Biochemist: The target is the uncharacterized Archaeoglobus fulgidus protein AF_1993, possibly just one domain: NYYYEANYDKELVAYDEGVFNDRVHFTSELLGPGTYRIIAGGTGIVEDIEIIDRSGNVVAKHEDTTNLLYGSSNSFVVRVNYAPPNPGEEYEATIEIYRYVEK

The starting minibinder is: SKVRITIKIEADSPEEAKKLLEEILKFALELARKLGIRVRYRIKIEDGTIEIEIFVEAEDPEVAREFAKKIEQLAREIADQMGVKVEITIEVE

In silico complex, binder last:
Amino acid sequence: NYYYEANYDKELVAYDEGVFNDRVHFTSELLGPGTYRIIAGGTGIVEDIEIIDRSGNVVAKHEDTTNLLYGSSNSFVVRVNYAPPNPGEEYEATIEIYRYVEK
Amino acid sequence: SKVRITIKIEADSPEEAKKLLEEILKFALELARKLGIRVRYRIKIEDGTIEIEIFVEAEDPEVAREFAKKIEQLAREIADQMGVKVEITIEVE
């Protein structure tokens, strides 16, 4: 992302990957306030990227992208939901979360 | 009270769009801190355009409305000074 990366360093704060054959999710640790890039990938279906507040409430659900640029003035958790492309089919699921920090 | 502020920035250059985005976000976060309210935002970046959606939730509806109005005023003022086109929508939920 050119606009945002020109003035900011990007710090990887979460990474995970795995091979699955059923529905799974990845849930981040509690992330502090800031601007984040959340990239969900692999060979399966990324159903959504959910934003969960400190109290456990889902406050946003993004079904329209697998590369989300999102921020908050408060702490939050990211949860990404995955599904196999076909029932029982093996697939890879990945998650990368970067925090943008001012240079 | 929940308010959504959508600002679509259409600029001649990526640098202009980014500058306006950064001014808006910096002001929004500082104002939110002063008012004791929580904000969340989503940024969408395409060639030549940036869209920011700012979501605010405040117990007092007047605080949420005033926040939105001040963000709109700032965005329009800076956009005018820069010669950058903006489209701003404020939705109360």

How does it sit?

Structural biologist: Its second strand pairs with the target backbone, joining binder Val39, Tyr41 and Ile43 to target Ser73, Gly71 and Leu69. Its first helix rests against the target's helical Tyr3, Tyr4 and Asn7. These structures and all effects on binding are a prediction model's presumably reasonable guesses, not measurements.

Biochemist: What comes of changing binder isoleucine 37 to tyrosine and arginine 38 to threonine?

Structural biologist: Predicted affinity increases, and this design becomes the parent sequence. On the pairing strand, either residue 37 only grazes target Ser73. Thr38 keeps arginine's contact with target Asn74 and adds a hydrogen bond. A short polar side chain may suit that amide, though the changes aren't separated.

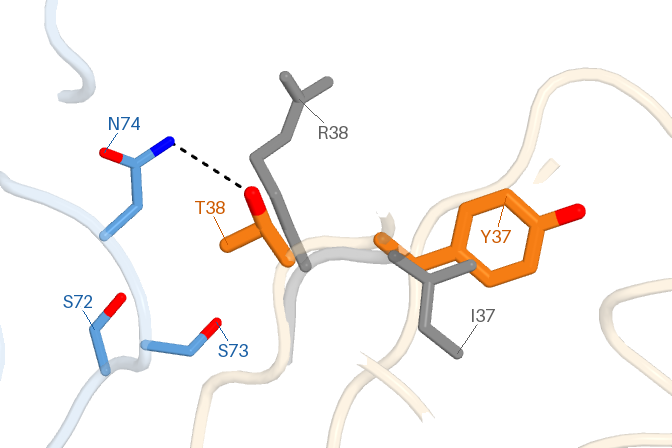
Arginine 38 to threonine and isoleucine 37 to tyrosine, old side chains gray and new orange, with target Ser72, Ser73 and Asn74 blue. In every panel, a dashed line is a polar contact in that particular model; the discussion ignores those that don't recur across predictions.

Biochemist: And tyrosine 37 to isoleucine with arginine 40 to leucine?

Structural biologist: Expected binding is about the same, so the parent sequence stays. Leu40 lies against target Val59 and Tyr70, as arginine does, and also reaches Ser72, suggesting that packing here needs no charge. Contacts gained elsewhere bring no net benefit.

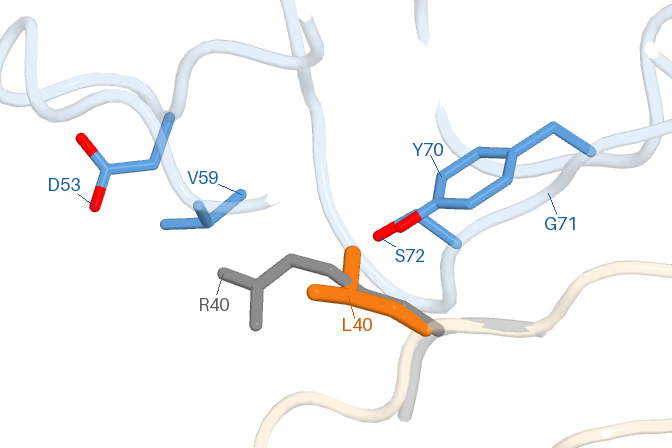
Arginine 40 to leucine, with target Val59, Tyr70 and Ser72.

Biochemist: What about tyrosine 37 to isoleucine, aspartate 47 to asparagine and threonine 49 to lysine?

Structural biologist: That design is far less likely to bind, by the model, and is dropped. Binder residue 37 still skims target Ser73, while loop position 47 and third-strand position 49 have no lasting target contact before or after. The binder becomes more positive, but the contacts don't explain the loss.

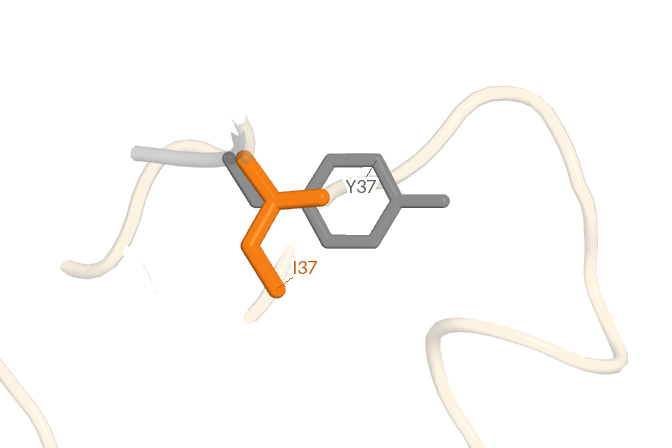
Tyrosine 37 to isoleucine, with no target residue near enough to draw.

Biochemist: Threonine 38 to lysine with tyrosine 41 to histidine?

Structural biologist: Predicted affinity decreases sharply, and neither is kept. In the parent sequence, Thr38 hydrogen-bonds to target Asn74, while Tyr41 hydrogen-bonds to target Thr35 and covers Gly71 and Ser72. The model cannot place the changed binder reliably. Histidine may be too small to replace tyrosine, but either change could be responsible.

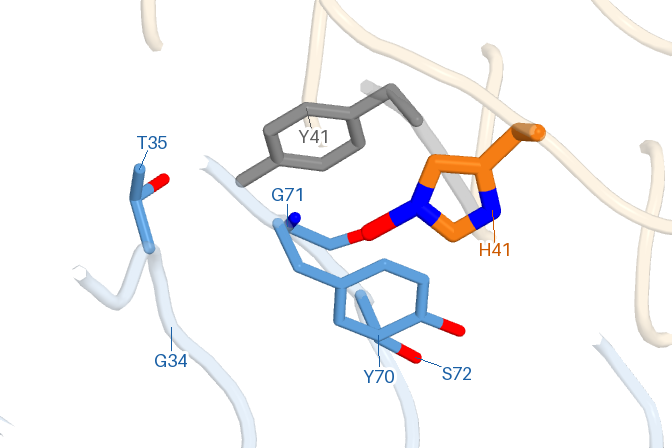
Tyrosine 41 to histidine, with target Thr35, Gly71 and Ser72.

Biochemist: How about tyrosine 37 to isoleucine with isoleucine 45 to phenylalanine?

Structural biologist: They are expected to help slightly, giving a new parent sequence. On the pairing strand, Ile45 touches target Asn1 and Tyr4; the larger Phe45 also reaches Tyr3 and Leu69, plausibly burying more nonpolar surface. Binder Leu21 gains contact with target Tyr4, and Tyr37 appears dispensable to the binder.

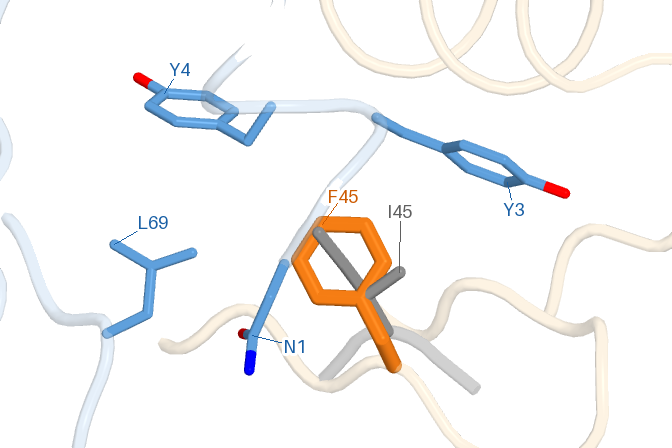
Isoleucine 45 to phenylalanine, with target Asn1, Tyr3, Tyr4 and Leu69.

Biochemist: Leucine 29 to methionine with phenylalanine 45 to isoleucine?

Structural biologist: Predicted affinity decreases a little, so the parent sequence stands. From the binder's first helix, Met29 touches target Ser72 as well as Ser73, but Ile45 retains only target Asn1. The lost packing may outweigh the gain.

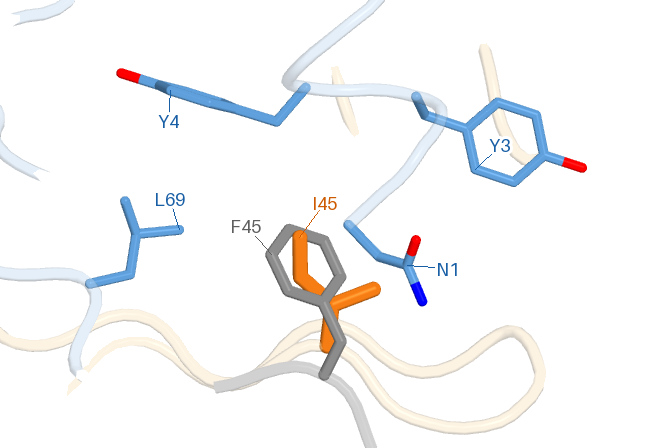
Phenylalanine 45 to isoleucine, with target Asn1, Tyr3, Tyr4 and Leu69.

Biochemist: Suppose phenylalanine 45 to isoleucine comes with glutamate 53 to arginine?

Structural biologist: Modelled binding hardly shifts, and the parent sequence remains. Ile45 keeps only target Tyr4, and binder position 53, on the third strand, stays off the interface with either charge. The phenylalanine ring thus seems optional.

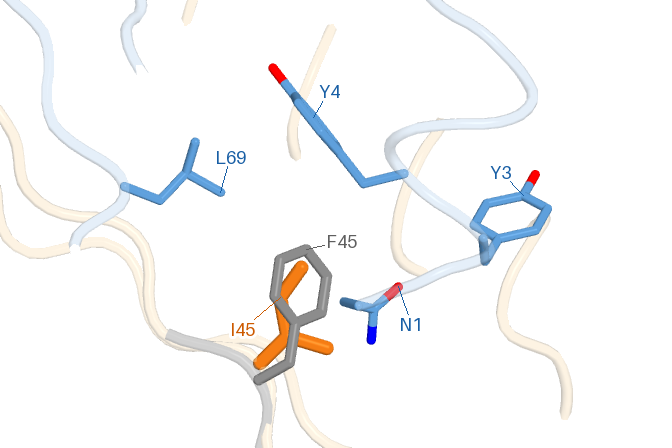
Phenylalanine 45 to isoleucine, near target Tyr3, Tyr4 and Leu69.

Biochemist: And phenylalanine 45 to isoleucine with glutamate 57 to isoleucine?

Structural biologist: This pair is expected to hurt slightly and is set aside. Ile45 again meets just target Tyr4, and neither version of binder residue 57 engages the target steadily. The contacts don't show why this differs from the previous design.

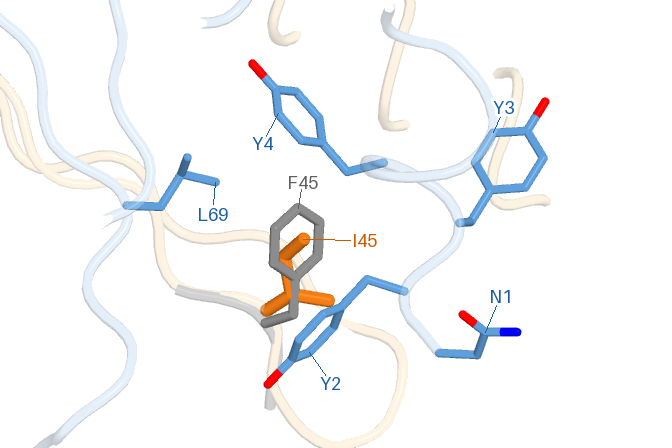
Phenylalanine 45 to isoleucine, beside target Tyr2, Tyr3, Tyr4 and Leu69.

Biochemist: Leucine 21 to phenylalanine with phenylalanine 45 to isoleucine?

Structural biologist: Binding becomes less likely, by the model, so neither carries forward. On the binder helix, Phe21 meets target Tyr4 as leucine does, while Ile45 touches only target Asn1. The added bulk finds no new partner and may fit less comfortably, though its effect isn't isolated.

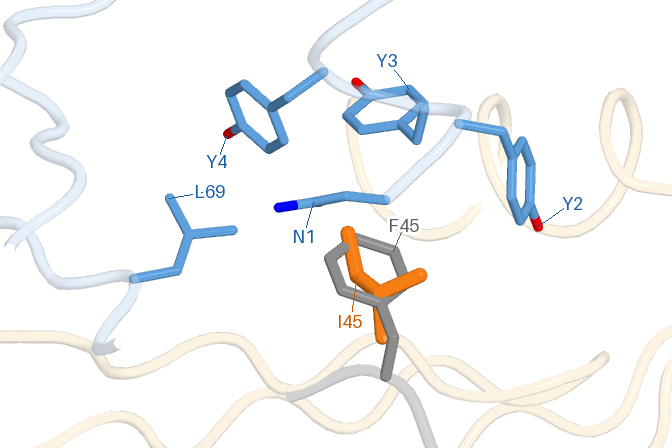
Phenylalanine 45 to isoleucine, with target Asn1, Tyr4 and Leu69.

Biochemist: Lysine 18 to arginine with phenylalanine 45 to isoleucine?

Structural biologist: Predicted affinity increases slightly, and both enter the parent sequence. On the binder helix, Lys18 touches target Asn7, whereas Arg18 also reaches Tyr4, the one target contact Ile45 keeps. Arginine's flat guanidinium group often suits aromatic rings, which could offset the smaller side chain at 45.

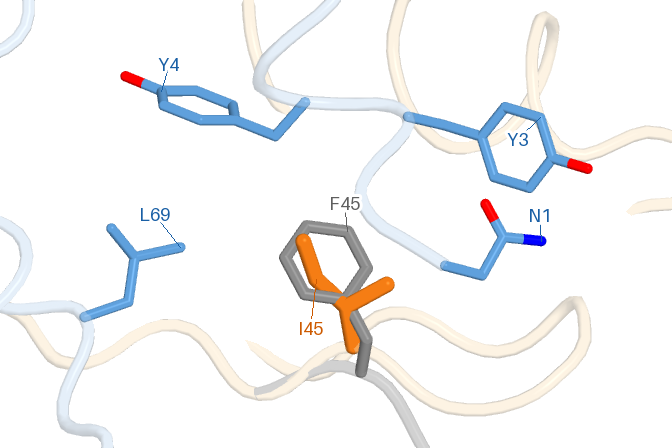
Phenylalanine 45 to isoleucine, near target Asn1, Tyr3 and Tyr4.

Biochemist: What of arginine 18 to lysine with lysine 44 to threonine?

Structural biologist: They are expected to hurt a little and aren't adopted. Lys18 contacts target Tyr3 and Tyr4 instead of Tyr4 and Asn7. On the pairing strand, Thr44 loses lysine's glancing contact with target Asp64, perhaps removing a weak charge attraction.

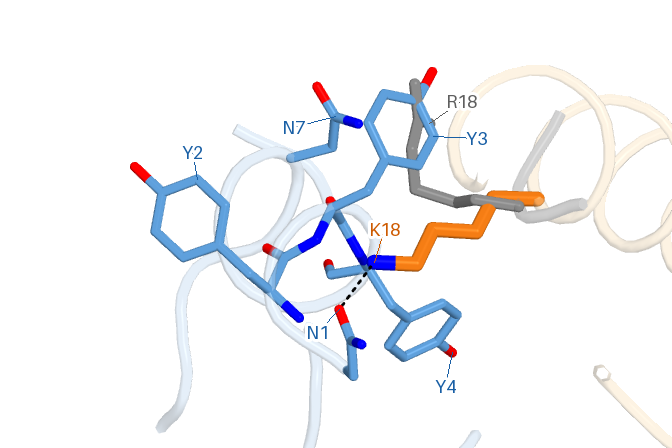
Arginine 18 to lysine, with target Tyr3, Tyr4 and Asn7.

Biochemist: Arginine 18 to lysine with glutamate 22 to glutamine?

Structural biologist: Predicted affinity decreases, leaving the parent sequence in place. Lys18 hydrogen-bonds to target Asn7 but trades Tyr4 for Tyr3. One turn along the binder helix, residue 22 moves from target Tyr8 to Tyr3. Leaving those two rings may cost more than the hydrogen bond returns.

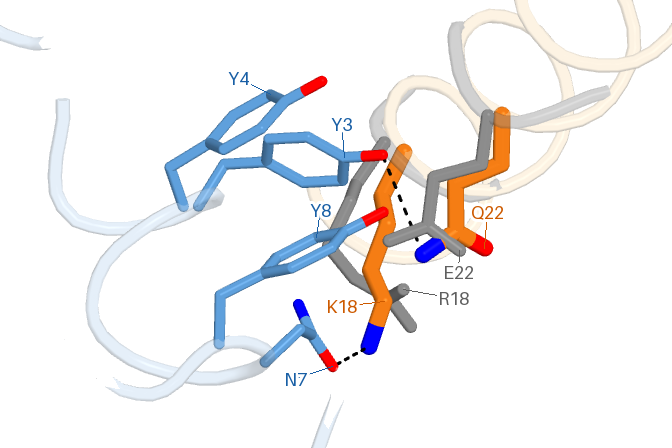
Arginine 18 to lysine and glutamate 22 to glutamine, with target Tyr3, Tyr4, Asn7 and Tyr8.

Biochemist: Valine 39 to isoleucine with isoleucine 50 to phenylalanine?

Structural biologist: The model finds this design about as likely to bind, so the parent sequence holds. Ile39 preserves backbone pairing with target Ser73 and adds a backbone hydrogen bond to Ser72; such bonds probably depend little on the side chain. Binder position 50 lacks a stable contact either way. Elsewhere, binder Arg40 gains hydrogen bonds while Thr38 loses one, possibly balancing out.

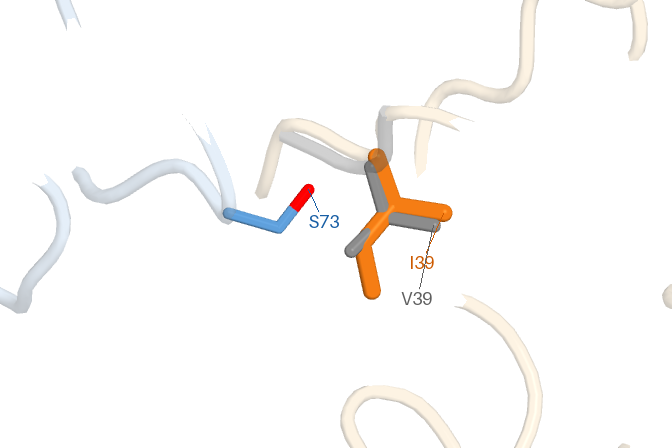
Valine 39 to isoleucine, with target Ser73.

Biochemist: Arginine 18 to lysine with arginine 33 to glutamine?

Structural biologist: There is a slight decrease in predicted affinity, and neither is retained. Lys18 touches target Tyr3 and Asn7 but gives up Tyr4, while binder helix position 33 remains off the interface. Each return to Lys18 fares worse, which points toward arginine, although a second change always accompanies it.

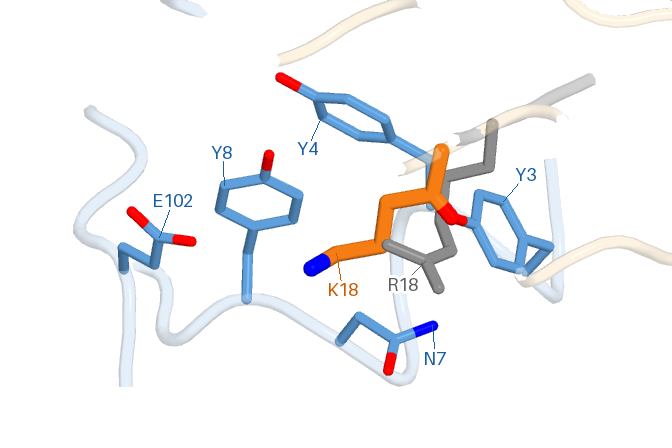
Arginine 18 to lysine, near target Tyr3, Tyr4, Asn7 and Tyr8.

Biochemist: Which design comes out best overall?

Structural biologist: The one differing from the start by lysine 18 to arginine and arginine 38 to threonine. Its predicted affinity is far higher than the starting design's, and its interface is confidently modelled: SKVRITIKIEADSPEEARKLLEEILKFALELARKLGITVRYRIKIEDGTIEIEIFVEAEDPEVAREFAKKIEQLAREIADQMGVKVEITIEVE

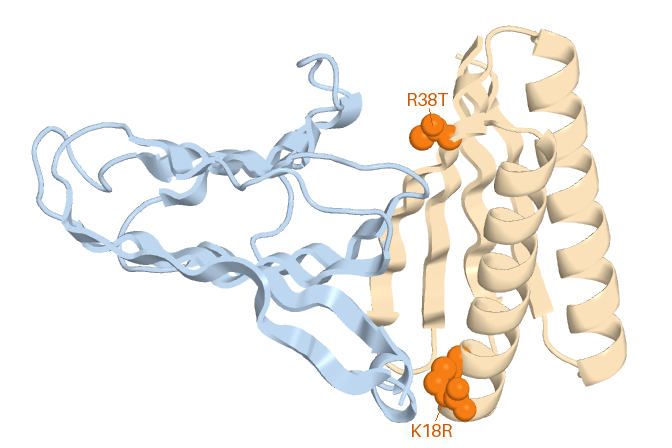
The final complex, target pale blue and binder pale orange, with the changed side chains, Arg18 and Thr38, as orange spheres.

Biochemist: So what does this target want?

Structural biologist: The predictions favor a strand pairing through binder positions 39, 41 and 43, with valine or isoleucine at 39, tyrosine at 41 facing target Thr35, and nonpolar Ile43. Alongside, small polar Thr38 meets target Asn74, and Arg42, never varied, forms a salt bridge with target Asp64. Binder position 40 accepts arginine or leucine, and 45 isoleucine or phenylalanine.

On the binder helix, they favor Arg18, Leu21 and Glu22 against target Tyr4, Asn7 and Tyr8. The binder combinations they most disfavor are Lys38 with His41, and the one containing Asn47 and Lys49, even though those two lie outside the interface.